# Editing a nanobody against an iron-sulfur cluster carrier protein

How does a binder grip a surface that mixes long charged side chains, hydrophobic patches and exposed backbone? Each calls for different chemistry, and any polar group that gets buried needs a partner to replace the water it loses. That was the problem at this site on an iron-sulfur cluster carrier protein from a termite gut metagenome. All structures here, and all verdicts on whether an edit strengthened, weakened or maintained binding, came from computation rather than experiment.

Target sequence, possibly one domain of the protein: MKQPLFMAFSTQKGGVGKTTFSTLAASYLHYLKNYNVAVIDCDYPQWSIHSMRKREAEQLQTNTYYQNKAVALFESLGKGTYPVICTNPDNDIIARAKEFLSQESTAYDILLFDLPGTINNRGVIEAFLAMDYVFVPISTSRLAMESTLPFIISVNEMKTIYPQISLKNVFLFWNMVDY

Starting nanobody: QVQLQESGGGLVQAGGSLRLSCAASGGTALIHEMAWFRQAPGKAREFAAGIRVVGGGTDYEDSVKGRFTISRDNAKNTMYLQMNSLKPEDTAVYYCAADVYGFSGRFNPDLPDFYWGKGTQVTVSS

Co-folded model of the target and the binder:
């Protein structure tokens, strides 16, 4: 049985656009590329993706035009929206995700984790190291740059010391708004 | 707003069968999943069976696999639970639930964002 890819967007602190990139990536992979995607919302206590989904669903209930577009899309794909599962990083995030997968008949291709913006506890670190791929937005802010680079260096060092961890690559990308 | 009405509960002998129905009305266009939960006396409400509206994929709790069959009539917005080989431990209030948010609510215990029916009693006598 093929296991889904574990992917995450993560930052060291208060990352700008992390949740936005997570939802855009989930939507692109699920709706445009027709992969079976699930989102694990680990951003306790905000659970920003869960909150965004709730607002979107409520807006769709009052807009018949977009309702009809959504229904047509779901029917054409043979699936609905990607599920959003909330978890608390004080619990075992990976065990929670595996429990979800074990009880689902859907063969998911990708689990996308929205990890907390502050990577400061063991549960979050263990989840991060269990990802196949992590994407880290970089900004031109000196404070954000100064915290992001040592974090990336530390992660690469961990990969060297513990080659058995799942993490394959960490990708950096620019998160800049041109004013 | 989604409204759910269960029917089909009742008293049945062990080994017997019962068919539950749940009619959905109001805001039904965006229902992603419908499910049956059950609550035995003194116990927490637990997932029994679910069906995704698009694609028709189904999931079952292990204790009911092979005995319960969930199905849906899309034209009537009605979900069914065929319960066969009933046992006294199946005695519970059975609740219909609908997920309009795509949260997989059975896995979000802190945020159970389902619309719920009022429940229907199923009693299995020995």
């Amino acid at each position: 049985m093929k296991q889904p890819l574990f992917m995450a967007f993560s930052t060291q602190k208060g990352g700008v656009g992390k949740t936005t990139f997570s939802t855009l990536a989930a939507s692109y992979l699920h709706y445009l590329k027709n992969y079976n995607v699930a989102v694990i919302d680990c951003d306790y206590p905000q659970w920003s993706i869960h909150s965004m989904r709730k607002r979107e669903a409520e807006q769709l209930q009052t807009n018949t035009y977009y309702q009809n577009k959504a229904v047509a899309l779901f029917e054409s794909l043979g699936k609905g929206t990607y599920p959003v599962i909330c978890t608390n990083p004080d619990n075992d995030i990976i065990a929670r995700a595996k429990e979800f997968l074990s009880q689902e008949s859907t063969a998911y291709d990708i689990l996308l984790f929205d990890l907390p913006g502050t990577i400061n506890n063991r549960g979050v670190i263990e989840a991060f190291l269990a990802m196949d791929y992590v994407f880290v937005p970089i900004s031109t802010s000196r404070l954000a740059m100064e915290s992001t680079l040592p974090f990336i260096i530390s992660v690469n060092e961990m990969k060297t010391i513990y080659p058995q961890i799942s993490l394959k690559n960490v990708f950096l990308f620019w998160n800049m708004v041109d004013y | 707003q989604v409204q759910l009405q269960e029917s089909g509960g009742g008293l049945v002998q062990a080994g017997g069968s019962l068919r539950l129905s749940c009619a959905a009305s109001g805001g039904t266009a965006l229902i992603h999943e419908m499910a049956w939960f059950r609550q035995a006396p003194g116990k927490a409400r637990e997932f029994a069976a679910g069906i995704r509206v698009v694609g028709g994929g189904t999931d079952y709790e292990d204790s009911v696999k092979g005995r319960f069959t969930i199905s849906r009539d899309n034209a009537k917005n009605t979900m069914y639970l065929q319960m066969n080989s009933l046992k006294p431990e199946d005695t519970a209030v059975y609740y219909c639930a609908a997920d309009v948010y795509g949260f997989s609510g059975r896995f979000n215990p802190d945020l159970p964002d389902f619309y719920w029916g009022k429940g229907t009693q199923v009693t299995v006598s020995s």

Numbering runs sequentially along each chain, not by an antibody scheme. Every edit was made in the nanobody, and each trial was compared with the parent, meaning the best design up to that point.

## Trial 1: leucine 30 to tryptophan, tyrosine 101 to glutamine

Leu30 in CDR1 rested against target Leu60 and Gln67. Tyr101 in CDR3 lay along target Lys54, Ala57 and Glu58, with a backbone hydrogen bond to Arg53. The pair was predicted to be very harmful. No reliable binding pose emerged, so the cause could have been tryptophan's bulk, the missing tyrosine ring, or both.

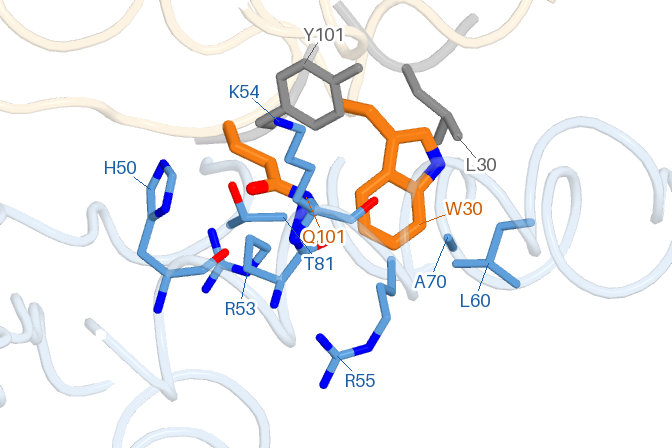
Leucine 30 to tryptophan and tyrosine 101 to glutamine near target Arg53, Lys54 and Leu60, with old side chains gray, new ones orange and target residues blue. These views use one predicted model apiece and draw its polar contacts as dashes; the text follows the consensus of the predictions, so the two can differ.

## Trial 2: phenylalanine 103 to tyrosine, glycine 105 to leucine

In CDR3, Phe103 packed against target His50, Arg53 and Lys54, while Gly105 had no persistent contact. These edits were predicted to be helpful, and both were carried forward.

Tyr103 hydrogen-bonded to the backbone of target His50 and Lys54 and packed against His50, Arg53 and Val84. Leu105 made no lasting contact but may have restricted the loop's flexibility. Neither edit was tested alone, so the credit could not be divided.

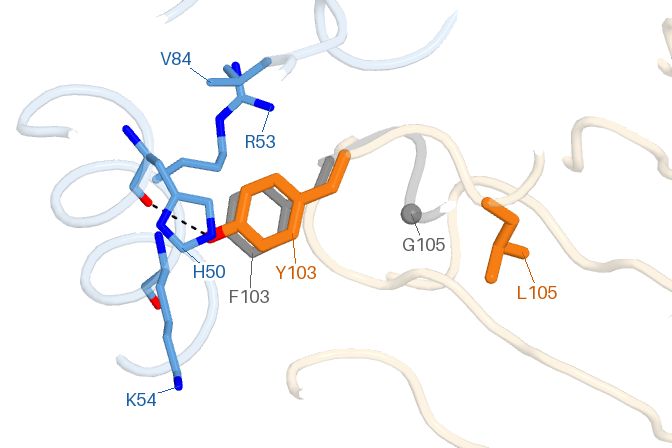
Phenylalanine 103 to tyrosine and glycine 105 to leucine, with target His50, Arg53, Lys54 and Val84.

## Trial 3: asparagine 108 to serine

Asn108 in CDR3 only grazed target Ile85, Cys86 and Arg96 in this parent. The edit was predicted to be harmful. Ser108 hydrogen-bonded to the backbone of target Cys86, but the nanobody's Arg52 and Asp59 lost their bonds to target Ser105. That distant loss may have outweighed the local gain.

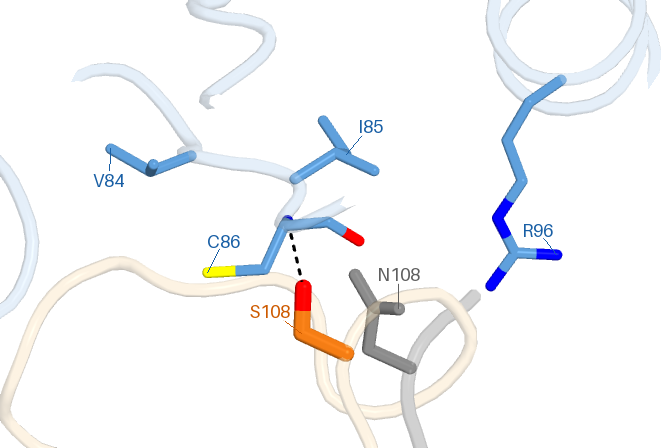
Asparagine 108 to serine, with target Val84, Ile85, Cys86 and Arg96.

## Trial 4: phenylalanine 107 to arginine

Phe107 in CDR3 sat against target Ile85, Arg96, Glu99 and Phe100. Arginine here was predicted to be harmful. It touched only target Gln103, the pose shifted, and CDR1 lost packing against target Gln61, Gln67 and Phe74. A long cation was probably a poor match for a partly hydrophobic patch that already held an arginine.

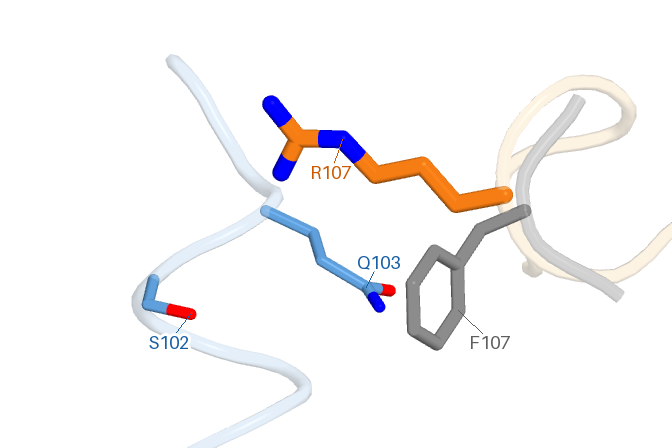
Phenylalanine 107 to arginine near target Ser102 and Gln103, with the old binder laid onto the new pose.

## Trial 5: tyrosine 101 to lysine, phenylalanine 107 to valine

Tyr101 covered target Lys54 and Ala57, and Phe107 still occupied the patch around target Ile85. The combination was predicted to be severely harmful, and the complex could not be modelled with confidence. Lysine may have been repelled by target Arg53 and Lys54, though valine's part was unknown.

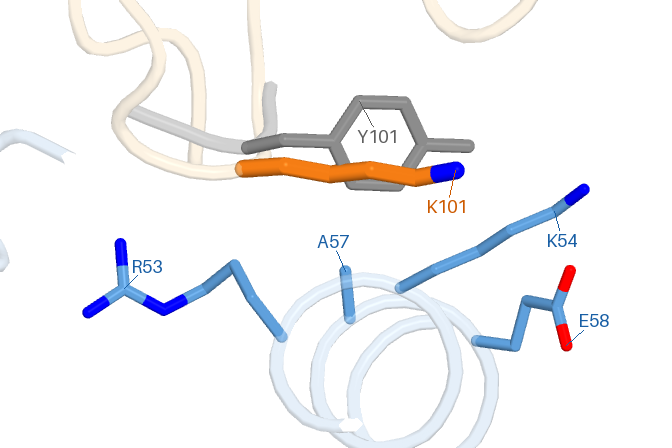
Tyrosine 101 to lysine, with target Arg53, Lys54, Ala57 and Glu58.

## Trial 6: phenylalanine 107 to serine

This edit removed the ring that contacted target Ile85, Arg96, Glu99 and Phe100. It was predicted to be helpful, and Ser107 joined Tyr103 and Leu105 in the parent.

Serine kept the contact with target Ile85 and restored a backbone hydrogen bond to Arg96 that had been lost in trial 2. A small side chain plausibly let the loop settle closer, which may have been worth more than the ring's broad packing.

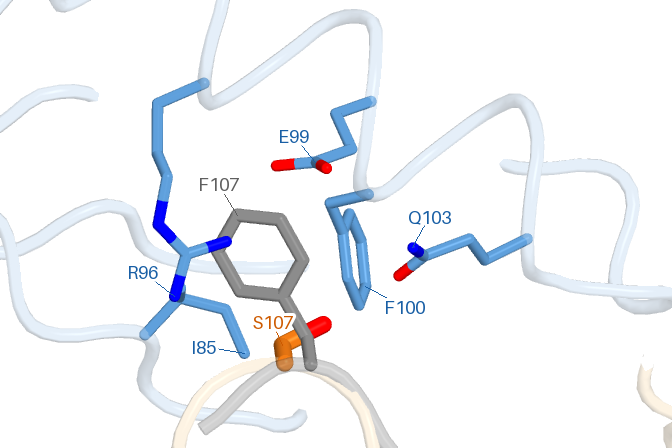
Phenylalanine 107 to serine, with target Ile85, Arg96, Glu99, Phe100 and Gln103.

## Trial 7: tyrosine 101 to isoleucine

Tyr101 now hydrogen-bonded to target Glu58, besides packing on Lys54 and Ala57 and making its backbone bond to Arg53. On its own, isoleucine was predicted to be very harmful. It kept the backbone bond but packed only against target Arg53. The short, branched side chain apparently could neither cover the helix face nor replace the hydroxyl.

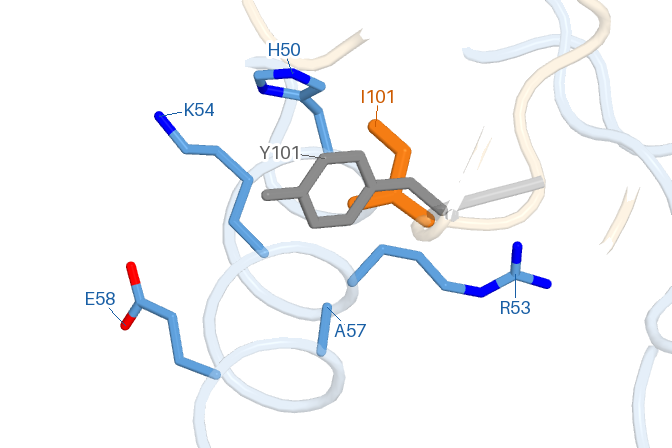
Tyrosine 101 to isoleucine, with target Arg53, Lys54, Ala57 and Glu58.

## Trial 8: tyrosine 103 to phenylalanine, asparagine 108 to alanine

Tyr103 bonded to the backbone of target His50 and Lys54, and Asn108 to that of target Cys86. The pair was predicted to be harmless but no improvement, so the parent stayed.

Phe103 packed against target His50, Arg53, Lys54 and Val84, while Ala108 merely brushed Arg96. Packing may have offset the lost hydrogen bonds, which cautions against crediting trial 2 to the hydroxyl alone.

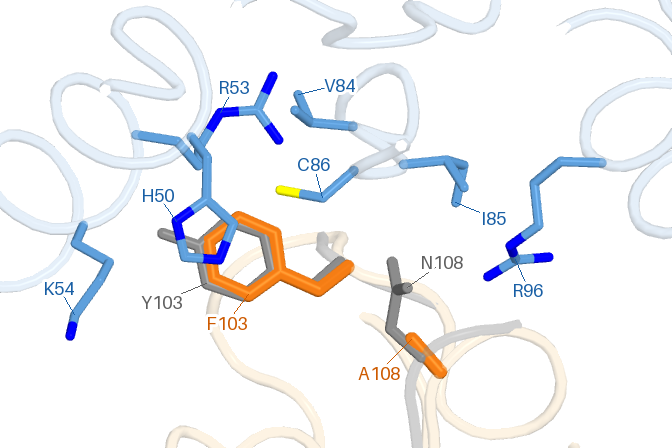
Tyrosine 103 to phenylalanine and asparagine 108 to alanine, with target His50, Arg53, Lys54, Val84, Cys86 and Arg96.

## Trial 9: tyrosine 101 to phenylalanine, leucine 111 to isoleucine

Tyr101 reached from target Arg53 to Glu58, whereas Leu111 in CDR3 scarcely met target His50. Though conservative, these edits were predicted to be very harmful.

Phe101 still packed along the helix but had no bond to target Glu58, and Ile111 remained peripheral. The nanobody's Thr58 also lost its backbone bond to target Ser105. The missing hydroxyl was a reasonable suspect, but isoleucine could not be excluded.

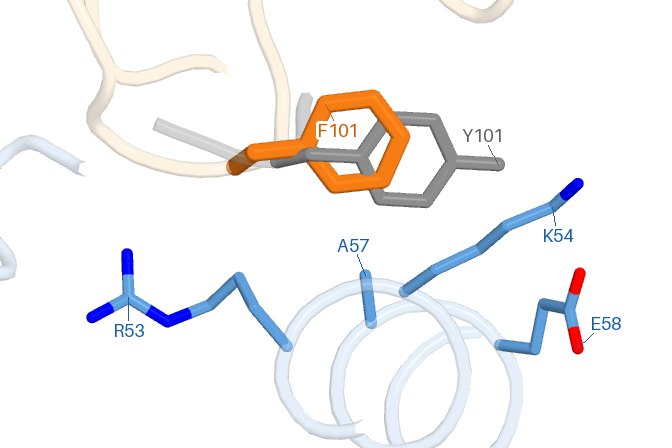
Tyrosine 101 to phenylalanine, with target Arg53, Lys54, Ala57 and Glu58.

## Trial 10: glycine 102 to tyrosine, serine 104 to glycine

In CDR3, Gly102 paired backbone to backbone with target Val84, and Ser104 lightly touched target Ile85, Phe100 and Glu104. The prediction was that the edits would be harmful.

Tyr102 kept the backbone bond and added packing on target Thr81, Tyr82 and Pro83, while Gly104 only skimmed Ile85. These contacts did not explain the decline. Moving the glycine may have disfavored the loop's bound shape.

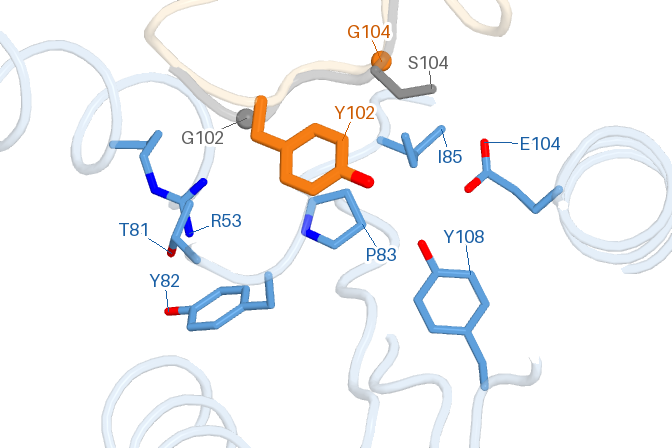
Glycine 102 to tyrosine and serine 104 to glycine, with target Thr81, Tyr82, Pro83, Ile85 and Glu104.

## Trial 11: valine 54 to glutamine

Val54 in CDR2 nestled against target Phe74, Gly78 and Lys79. Glutamine was predicted to be harmless, with no clear gain, and was not kept. It contacted target Phe74, Glu75, Lys79 and Gly80, suggesting that this spot had room for a longer, polar side chain.

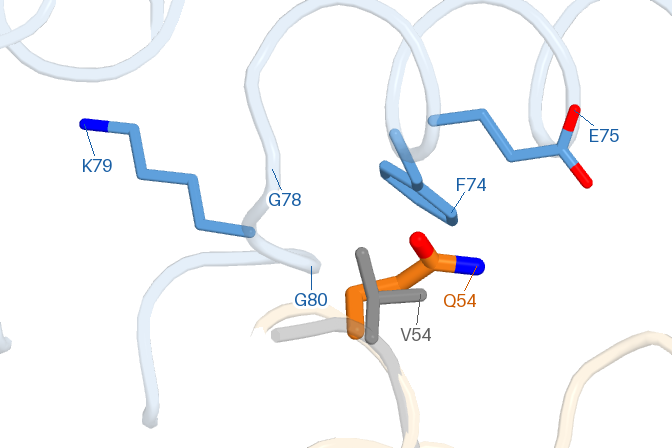
Valine 54 to glutamine, with target Phe74, Glu75, Gly78, Lys79 and Gly80.

## Trial 12: arginine 52 to aspartate

Arg52 in CDR2 formed a salt bridge with target Glu104 and a hydrogen bond with target Ser105. Reversing its charge was predicted to be harmful. Asp52 held no stable contact. The likely cost was losing both interactions and adding negative charge near a glutamate that already faced the nanobody's Asp59.

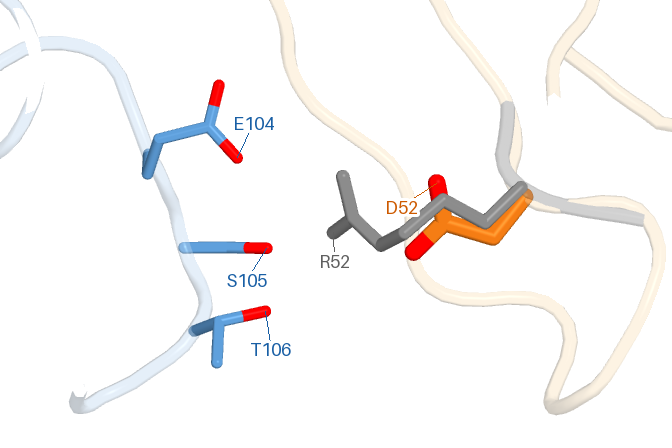
Arginine 52 to aspartate, with target Glu104, Ser105 and Thr106.

## Trial 13: arginine 52 to glutamate, serine 107 to tyrosine

Arg52 engaged target Glu104 and Ser105, and Ser107 touched target Ile85 and bonded through its backbone to Arg96. Together the edits were predicted to be severely harmful.

Tyr107 packed against target Ile85, Glu99, Phe100 and Gln103 and added hydrogen bonds. However, Glu52 found no partner, and the nanobody's Asp59 lost its bonds to target Ser105. Charge reversal probably contributed, as in trial 12, and renewed bulk at 107 may have too.

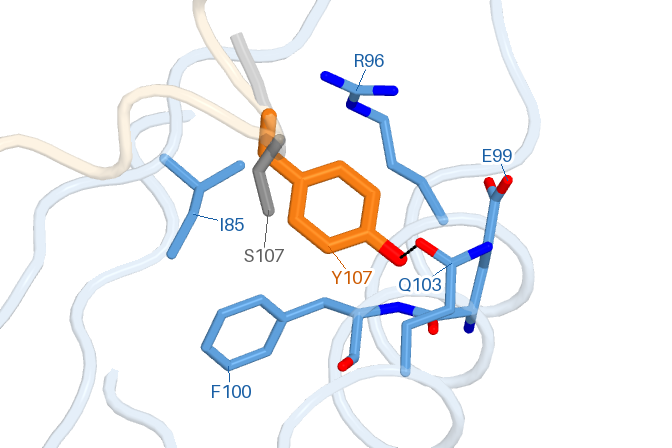
Serine 107 to tyrosine, with target Ile85, Arg96, Glu99, Phe100 and Gln103.

## Trial 14: glycine 55 to aspartate, glycine 102 to phenylalanine

Gly55 in CDR2 just reached target Gly78, and Gly102 made the backbone bond to target Val84. Replacing both was predicted to be very harmful, leaving no trustworthy pose. Either loop may have needed glycine's flexibility. Since tyrosine had fitted at 102, ring size alone was an incomplete explanation.

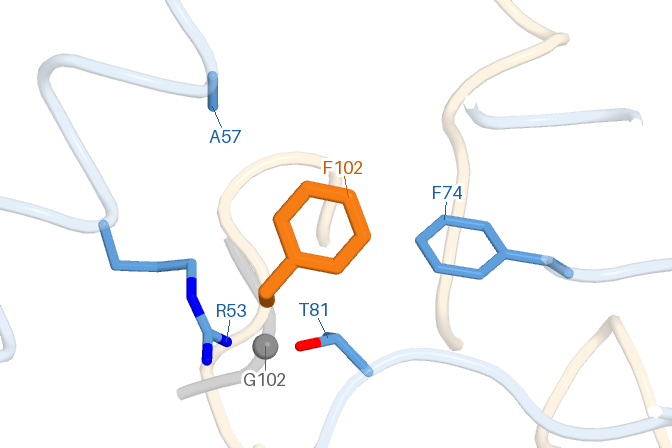
Glycine 102 to phenylalanine, with target Arg53, Ala57, Phe74 and Thr81.

## Trial 15: alanine 29 to phenylalanine

Ala29 in CDR1 leaned on target Gln67. The larger residue was predicted to be harmful. Phe29 kept that contact, but its neighbor Leu30 lost target Leu60 and Gln67, so the ring seemed to displace useful packing.

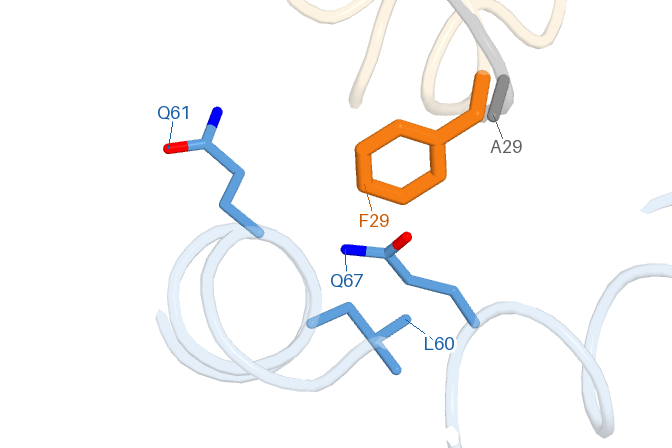
Alanine 29 to phenylalanine, with target Leu60, Gln61 and Gln67.

## Trial 16: tyrosine 103 to asparagine

Tyr103 packed against target His50 and Arg53 and bonded to the helix backbone. Asparagine was predicted to be harmful. It contacted target Val84 and bonded to its backbone, but gave up the helix. Given phenylalanine's showing in trial 8, the aromatic ring was probably what mattered most.

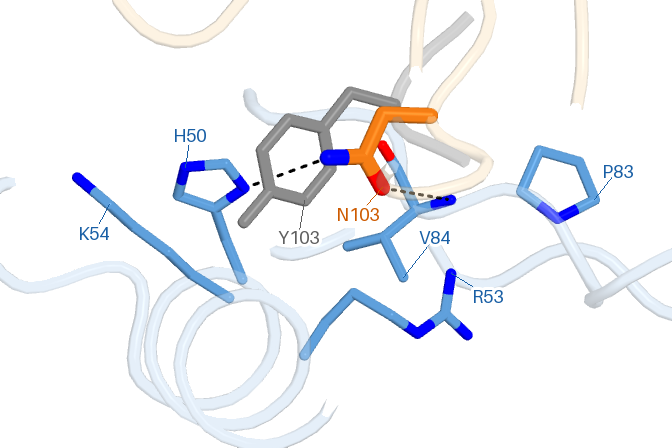
Tyrosine 103 to asparagine, with target His50, Arg53, Lys54, Pro83 and Val84.

## The resulting design

The best design overall came from trial 6 and carried phenylalanine 103 to tyrosine, glycine 105 to leucine and phenylalanine 107 to serine. It was predicted to bind far better than the starting nanobody, with a confidently modelled interface.

Final sequence: QVQLQESGGGLVQAGGSLRLSCAASGGTALIHEMAWFRQAPGKAREFAAGIRVVGGGTDYEDSVKGRFTISRDNAKNTMYLQMNSLKPEDTAVYYCAADVYGYSLRSNPDLPDFYWGKGTQVTVSS

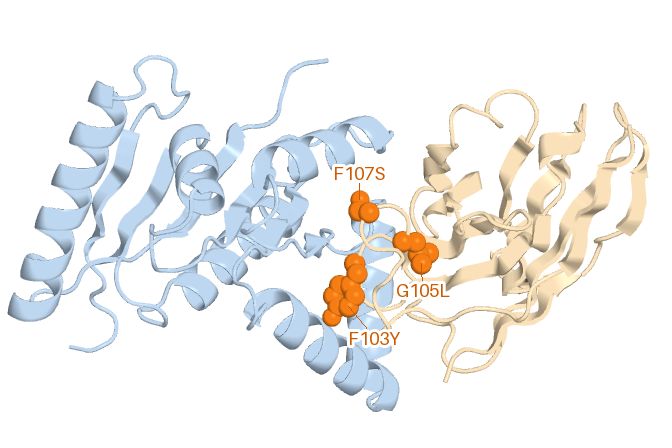
The whole final complex, with the target pale blue, the binder pale orange and side chains that differ from the start as orange spheres.

## What this target wants from a binder

The predictions favored aromatic CDR3 side chains against the target helix from His50 to Glu58. Tyrosine was preferred at nanobody position 101, where every design lacking it fared far worse, although only isoleucine was tested alone. Position 103 appeared to accept tyrosine or phenylalanine. Beside target Ile85 and Arg96, a small serine at 107 beat phenylalanine, and in CDR2 the predictions favored Arg52 opposite target Glu104.

In the models, the nanobody's Gly102 paired with target Val84, Asp59 bonded to target Ser105, Asp113 bridged to target Lys54, and Ala29 and Leu30 packed around target Gln67. Position 54 tolerated valine or glutamine.

The predictions argued against acids at 52, arginine at 107, serine at 108 and phenylalanine at 29, and less directly against replacing Gly55 or Gly102. Extra contacts at an edited position were often no advantage when established ones were lost elsewhere.